# Designing a nanobody against an acidic site on a Vibrio phage protein

A tryptophan on a helix is the landmark of this site on a phage protein from Vibrio. Other aromatic side chains and many acidic ones complete the surface facing our nanobody.

Target sequence: MTIKAIQVQRDLEGYWTHPDFPDLGENATWDEFKAHFTAQGLSLDVVWFENDAPEALVDAFFEDGETNIASWEPSKPMDEAFLLSIHDTEEGPLCLWAVPMEQNSGSSGIQAASKAAETPD

Starting nanobody: QVQLQESGGGLVQAGGSLRLSCAASGSIKSSRRRGWYRQAPGKEREFVATISYRGYTDYADSVKGRFTISRDNAKNTVYLQMNSLKPEDTAVYYCAVLVPENPLYEDYEYYWGQGTQVTVSS

Backbone model:
């Protein structure tokens, strides 16, 4: 069963969650969450509101207590990506994109090994 | 480059008050979670307080009811109001910026200030 792109209907404040967004339980780790999507041929891309949204809107949200982010258009990582959610967290709003994995390229199975491999003595 | 500048430390009698300040450089967004930690000589650095972008606070049990963390996002500054100080509060106090590593796994990358000395005499 593969979650699919659908028409996004953000609420009045600009939030939305895909109706087929998985419920993996309270104790699911980020790695387990990513694995759920990898099993469907999808990778995840996280876009943080504070890094992506216009500076004036970010300032209104964090400095003035604004809760409405409807004017934020989260940056799409690639044409084939589709929204999974736009939601708030303790660390601020974020957007999750599902990104179809390119099976012909064969590179998607290699997680950030370069990050881990650069520290050994 | 992340830069954090603490101020407001000093010498105070037991029962007194101090207010610590921590200004962040313009490269640190005001939206980041901020915290205070402290380290007494010969001890590990320990958690004191954190504050989220929405103002949700968390405190170590040893300081609850006496310390208050707050923030002024326009000045990119976080404060620690310390009341009813005890000699056991004597330490170097460090402010921190906590950058989340993922949305579900609440590990943080920490960026530290240089610290400010607080000394509470009996």
């Amino acid at each position: 069963m593969t979650i699919k792109a659908i028409q996004v209907q953000r609420d009045l404040e600009g939030y939305w969650t895909h109706p087929d967004f998985p419920d993996l339980g309270e104790n699911a780790t980020w790695d387990e969450f990513k694995a759920h999507f990898t099993a469907q041929g999808l990778s995840l891309d996280v876009v943080w509101f504070e890094n992506d949204a216009p500076e004036a809107l970010v300032d209104a949200f964090f400095e003035d207590g604004e809760t409405n982010i409807a004017s934020w258009e989260p940056s799409k990582p690639m044409d084939e990506a589709f929204l999974l959610s736009i939601h708030d967290t303790e660390e601020g709003p974020l957007c999750l994109w599902a990104v179809p994995m390119e099976q012909n390229s064969g590179s998607s199975g290699i997680q950030a090994a370069s990050k881990a491999a650069e520290t050994p003595d | 480059q992340v830069q954090l500048q603490e101020s407001g430390g000093g010498l105070v009698q037991a029962g007194g008050s101090l207010r610590l300040s921590c200004a962040a450089s313009g490269s640190i967004k005001s939206s980041r979670r901020r915290g205070w930690y402290r380290q007494a000589p010969g001890k590990e650095r320990e958690f004191v307080a954190t504050i989220s972008y929405r103002g949700y606070t968390d405190y170590a049990d040893s300081v609850k009811g006496r310390f208050t963390i707050s923030r002024d996002n326009a000045k990119n500054t976080v404060y620690l109001q310390m009341n009813s100080l005890k000699p056991e509060d004597t330490a170097v106090y460090y402010c921190a910026v906590l950058v989340p590593e993922n949305p579900l796994y609440e590990d943080y990358e920490y960026y530290w200030g240089q610290g400010t000395q607080v000394t509470v005499s009996s």

Numbering runs sequentially along each chain, without an antibody scheme. The structures here are computed rather than measured, so every effect on binding is a prediction.

At the start, the nanobody's first binding loop, CDR1, faces target E50, E90 and E91. CDR2 reaches target F61, F62 and D88, while CDR3 lies against target W30 and W48. Each design adds substitutions to the template, meaning the best design so far.

## 1. R33Y/P100K

R33Y/P100K is predicted to diminish binding. In the template, binder R33 in CDR1 forms salt bridges with target E90 and E91, and binder P100 in CDR3 rests on target W48. The variant cannot be placed reliably. Removing a positive charge beside acids could hurt, as could replacing a compact ring with a long, charged chain.

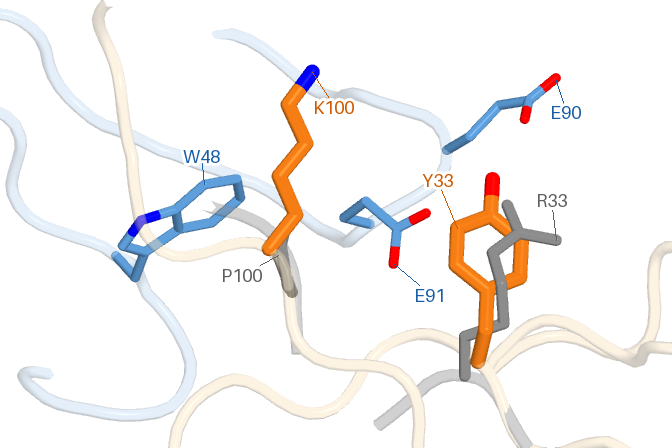
R33Y/P100K overlaid on the template's pose near target W48, E90 and E91, with old side chains in gray, new ones in orange and target residues in blue. Here and below, any dashes link polar atoms that lie close in one sampled model; some don't hold up in repeat predictions, and the text doesn't count them.

## 2. R32Y

On its own, R32Y in CDR1 is predicted to diminish binding. The arginine lies against target E50 and forms a salt bridge with it. Where the tyrosine would sit is uncertain, but a neutral ring cannot supply that charge pairing, which probably matters in this pose.

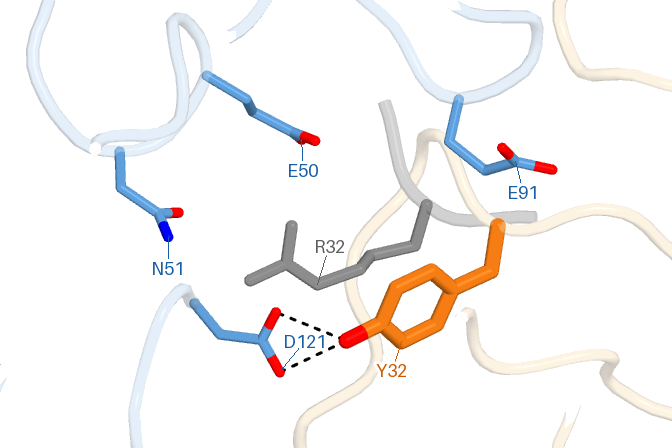
R32Y with target E50, N51, E91 and D121.

## 3. S31E

The neighboring substitution, S31E, is also predicted to diminish binding. Binder S31 hydrogen-bonds to target E50 and touches target F62. No dependable pose emerges for the variant, though a glutamate here would bring negative charge close to E50, making repulsion a plausible cause.

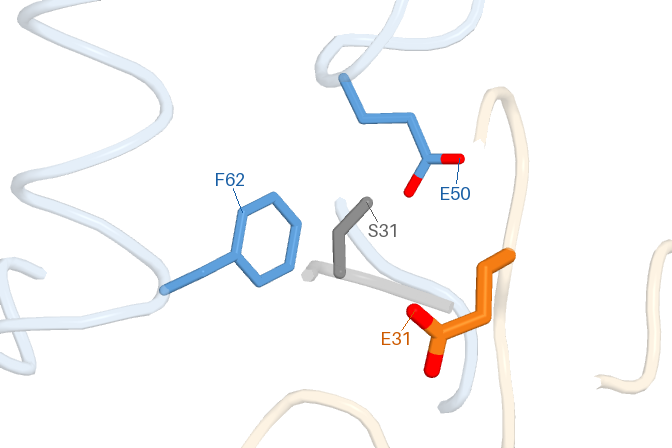
S31E overlaid on the template's pose beside target E50 and F62.

## 4. P100F/Y108D

Combining P100F and Y108D in CDR3 is predicted to diminish binding, so the starting nanobody remains the template. Its P100 contacts target W48, and its Y108 hydrogen-bonds to target E91. The new contacts are unresolved. Phenylalanine might crowd W48 or aspartate might repel E91, and this design cannot separate the two.

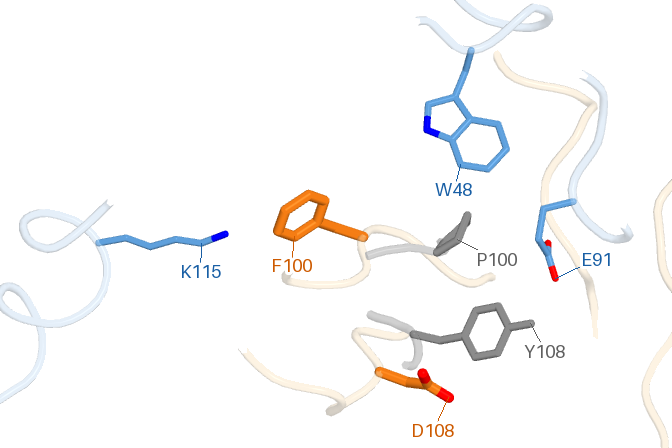
P100F/Y108D overlaid on the template's pose, with target W48, E91 and K115.

## 5. N102D

N102D is predicted to boost binding, and it enters the template. This CDR3 residue leans on target W30 both before and after, as suits a swap that adds charge with little change of shape. Over in CDR2, binder Y56 gains a contact with target E90. The local contacts do not explain the preference for aspartate.

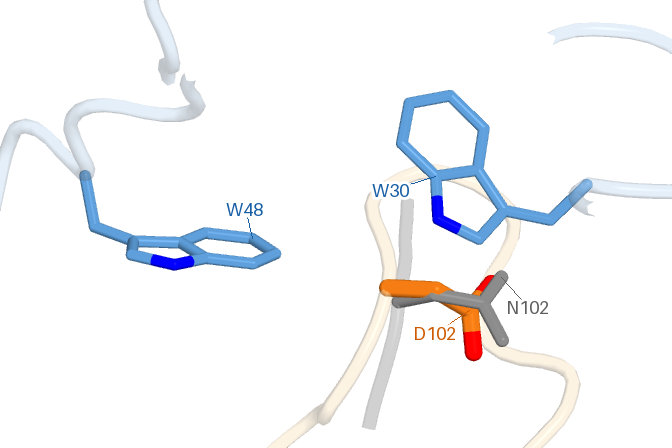
N102D beside target W30 and W48.

## 6. P103W/E106V

The CDR3 pair P103W/E106V is predicted to diminish binding sharply. Binder P103 nestles among target W30, V46 and L94, while binder E106 touches target T29 and W30 and hydrogen-bonds to the W30 backbone.

The variant's placement is uncertain. Tryptophan may be too large for the proline's hydrophobic niche, and a valine side chain cannot make the glutamate's hydrogen bond.

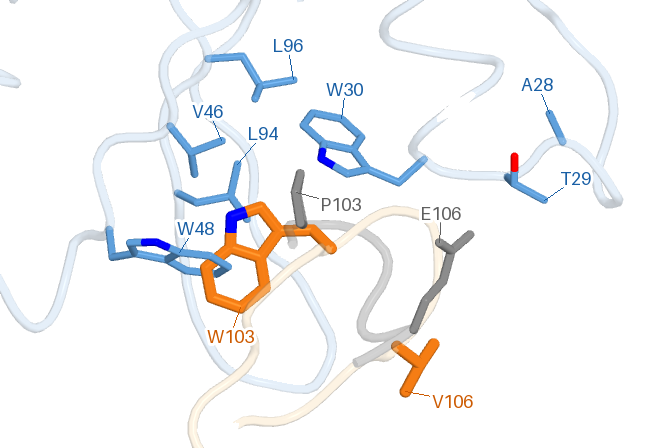
P103W/E106V overlaid on the template's pose, among target residues including T29, W30, V46 and L94.

## 7. R54K/D102L

With R54K/D102L, binding is predicted to diminish greatly. Binder R54 in CDR2 makes a salt bridge with target D88 and a hydrogen bond to the backbone of target T89, and binder D102 sits against target W30.

Without a trustworthy pose, the cause stays open. Lysine keeps the charge but may not reach both partners as arginine's broad tip does, and leucine removes the aspartate favored in design 5.

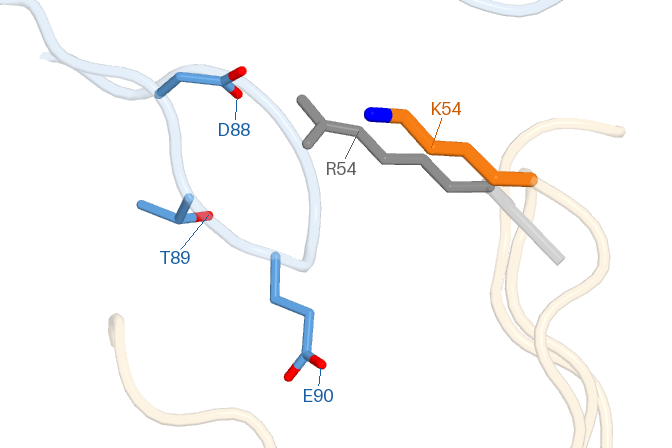
R54K with target D88, T89 and E90.

## 8. P100I

P100I alone is predicted to diminish binding substantially. The proline contacts target W48, whereas the isoleucine cannot be located with confidence. Lysine and phenylalanine also fared poorly here, but this design isolates the position. A hydrophobic side chain seems insufficient, perhaps because proline's ring restricts the backbone and helps shape CDR3.

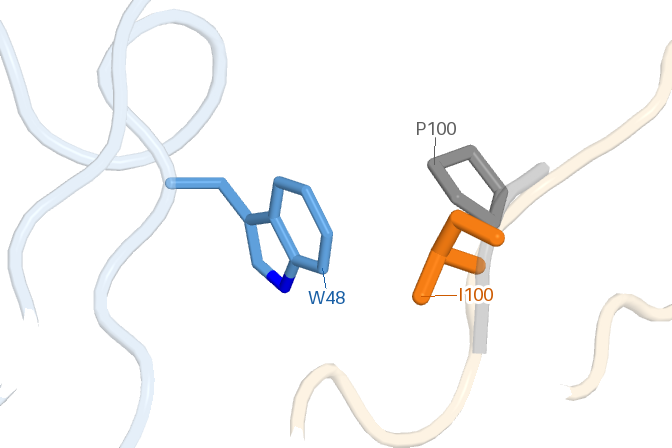
P100I overlaid on the template's pose next to target W48.

## 9. S30R/S31N

In CDR1, S30R/S31N is predicted to boost binding strongly, and both substitutions join N102D in the template. Binder S30 only grazes target E63. Its replacement, R30, forms salt bridges with target E50, D59 and E63, lies against F62 and makes a backbone hydrogen bond to E50. Binder N31 touches target E50 and E91, with its own backbone hydrogen bond to E50.

The pose shifts too. Binder Y53 gains contact with target E63, and binder R54 with target F61 and F62. Binder R32 loses its bonds to target E50 and N51, as does binder Y108 to target E91. Placing arginine in an acidic cluster is an appealing explanation, although the two substitutions are not separated here.

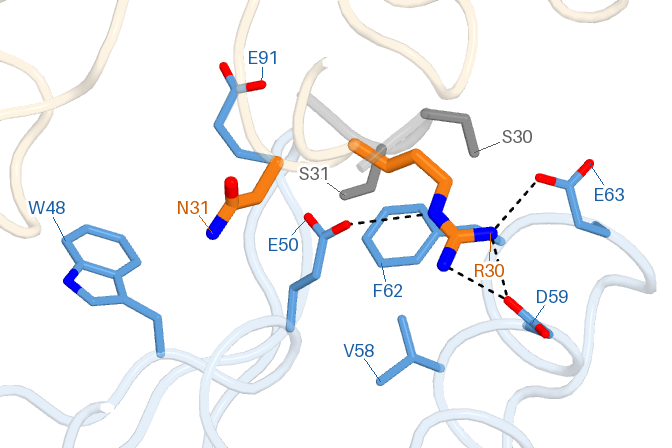
S30R/S31N among target residues including E50, D59, F62, E63 and E91.

## 10. R32W/L104F

R32W/L104F is predicted to boost binding by a wide margin, and this design becomes the template. Binder R32 now only brushes target P120, so unlike in design 2, it has no salt bridge to lose. The tryptophan replacing it finds no lasting contact.

In CDR3, binder F104 meets target T29, W30 and F33, just as leucine does. Binder K29 and N31 lose hydrogen bonds to target N51 and E50, respectively. A phenyl ring may fit its aromatic neighbors better, but the contacts neither explain the size of the gain nor assign it to one substitution.

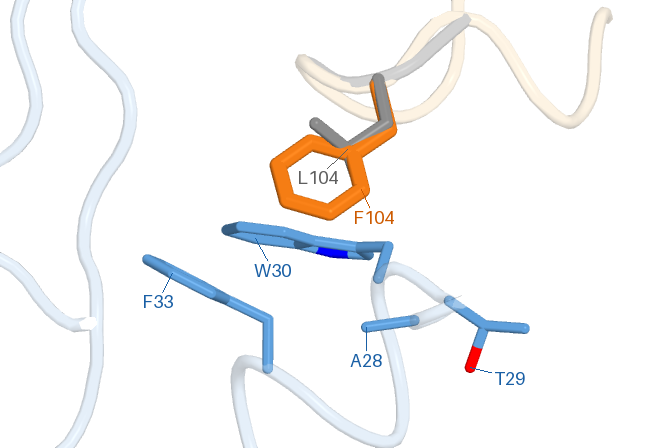
L104F with target A28, T29, W30 and F33.

## 11. Y53M/E106T

Introducing Y53M/E106T is predicted to diminish binding markedly. In CDR2, methionine keeps the tyrosine's contact with target F62 but loses its contact and hydrogen bond with target E63. In CDR3, the shorter threonine hardly reaches target W30, giving up the bond to its backbone and the contact with T29.

Binder R30 adds contacts with target E50 and V58, apparently too little to offset the losses.

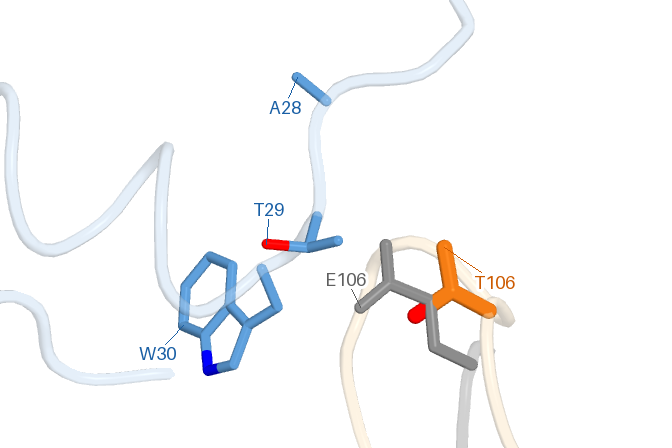
E106T beside target A28, T29 and W30.

## 12. R30K/Y53H

R30K/Y53H is predicted to diminish binding. Binder K30 retains the salt bridge to target D59 and the backbone hydrogen bond to E50, but lacks arginine's salt bridges to E50 and E63. Binder H53 still touches target F62 and hydrogen-bonds to E63, though it no longer nestles against that glutamate. Either loss could contribute.

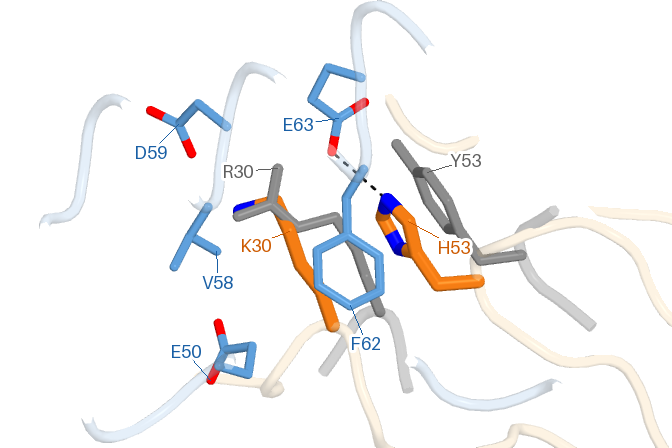
R30K/Y53H with target E50, V58, D59, F62 and E63.

## 13. R33F

The single substitution R33F is predicted to diminish binding severely. Phenylalanine stays in contact with target E91 but cannot keep the salt bridges to E90 and E91. Farther away, binder P100 and P103 lose touch with target W48 and L96, respectively. Together with design 1, this suggests that the acidic loop calls for a positive charge, which a neutral ring cannot replace.

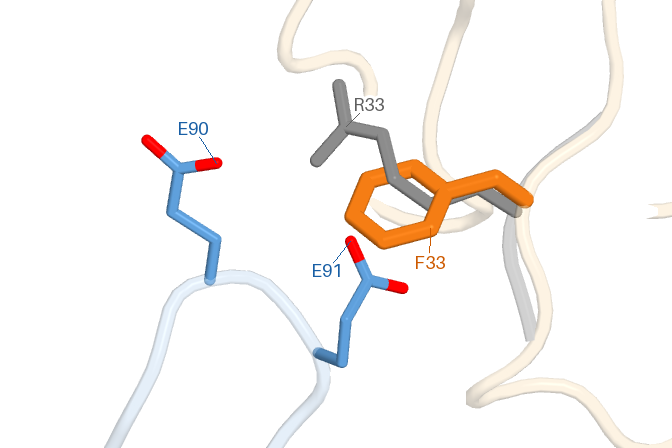
R33F beside target E90 and E91.

## 14. S52V/E106W

For S52V/E106W, binding is predicted to diminish steeply. Binder S52 in CDR2 scarcely meets target E90, whereas valine rests against target E91. Binder W106 spreads over target A28, T29, W30 and F33 but loses the hydrogen bond to the W30 backbone.

Among other adjustments, binder F104 trades target T29 for F21, and binder Y108 regains its bond to target E91. Added contact may not repay the missing backbone bond, though valine beside an acidic loop could also be costly.

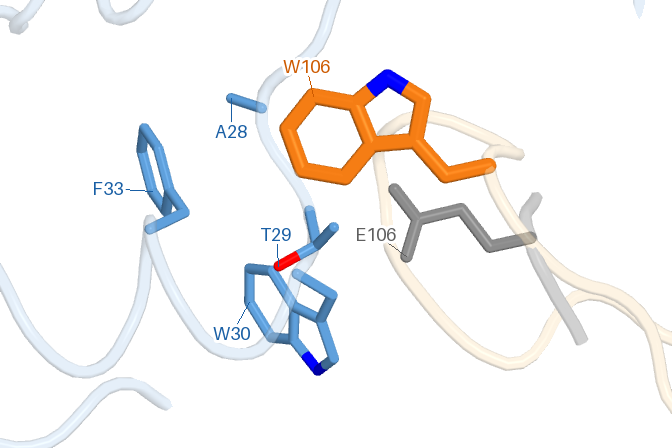
E106W with target A28, T29, W30 and F33.

## 15. S52G/Y105A

Trimming two side chains with S52G/Y105A is predicted to diminish binding greatly. Binder Y105 in CDR3 contacts target W48, T89 and E91 and hydrogen-bonds to T89. Neither alanine nor glycine holds a stable contact, and binder P100 and P103 part from target W48 and L96, even as CDR1 recovers some hydrogen bonds.

Losing the tyrosine is the more visible change, but glycine could also loosen CDR2.

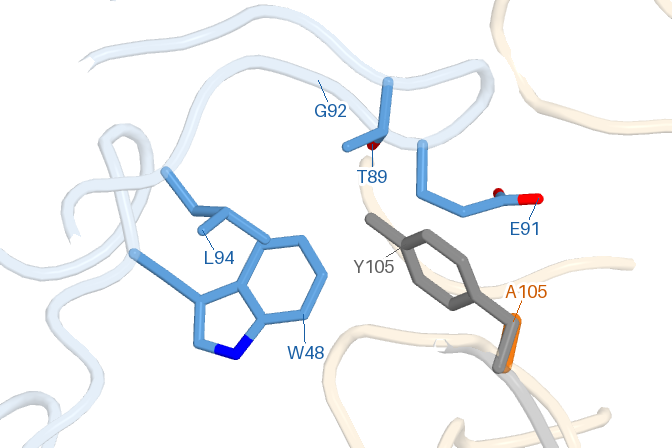
Y105A with target W48, T89, E91, G92 and L94.

## 16. R30K

R30K by itself is predicted to diminish binding, leaving the template unchanged. This time lysine forms salt bridges with target D59 and E63, yet it again touches E50 without forming one. Binder P103 also loses contact with target L96. Both lysine designs suggest that arginine's wide guanidinium group spans this cluster better than a single amino group.

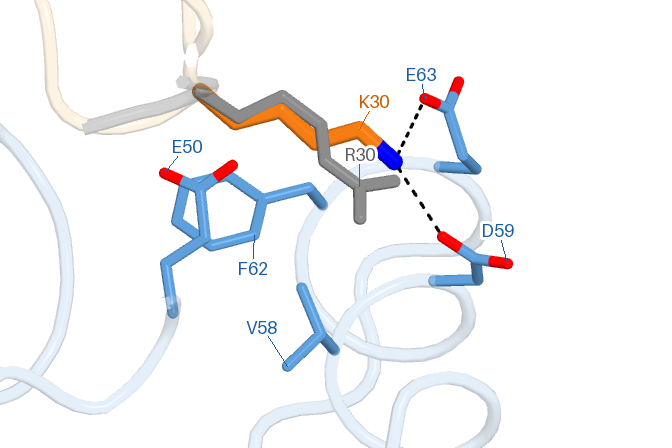
R30K with target E50, V58, D59, F62 and E63.

## The resulting nanobody

The best overall is design 10, which carries S30R/S31N/R32W/N102D/L104F. Together these substitutions are predicted to boost binding greatly over the start, and the interface is modeled with confidence.

Final sequence: QVQLQESGGGLVQAGGSLRLSCAASGSIKRNWRRGWYRQAPGKEREFVATISYRGYTDYADSVKGRFTISRDNAKNTVYLQMNSLKPEDTAVYYCAVLVPEDPFYEDYEYYWGQGTQVTVSS

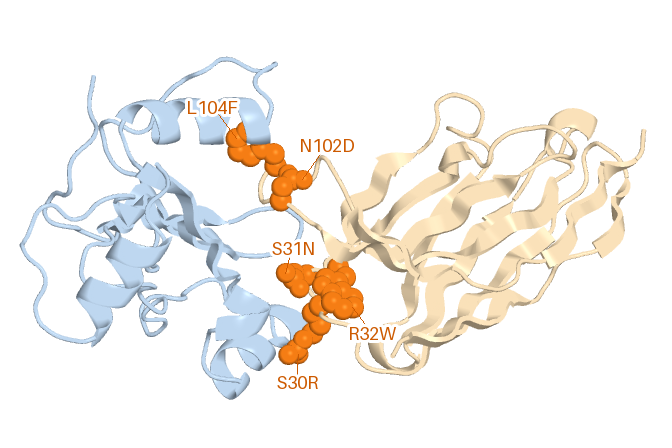
The whole final complex, with the target in pale blue, the binder in pale orange and side chains that differ from the start as orange spheres.

## What this target wants from a binder

The predictions favor arginines facing the target's acids: binder R30 at target E50, D59 and E63, binder R33 at target E90 and E91, and binder R54 at target D88. Single substitutions support the first two, while the case for R54 rests on a paired change.

Around target W30 and W48, they favor rings in CDR3: prolines at binder positions 100 and 103, with phenylalanine at 104 in the best design. Aspartate is preferred to asparagine at 102, so negative charge has a place even against this acidic target.

They also favor side chains that combine close contact with a hydrogen bond: binder Y53 to target E63, binder Y105 to target T89, and binder E106 to the backbone of target W30. These positions, like 103 and 104, were changed only in pairs, so their individual weight is less certain.

The predictions argue against an acid at binder position 31, lysine at 30, a neutral aromatic at 33, bulkier replacements for the two prolines, and trading those hydrogen bonds for hydrophobic bulk.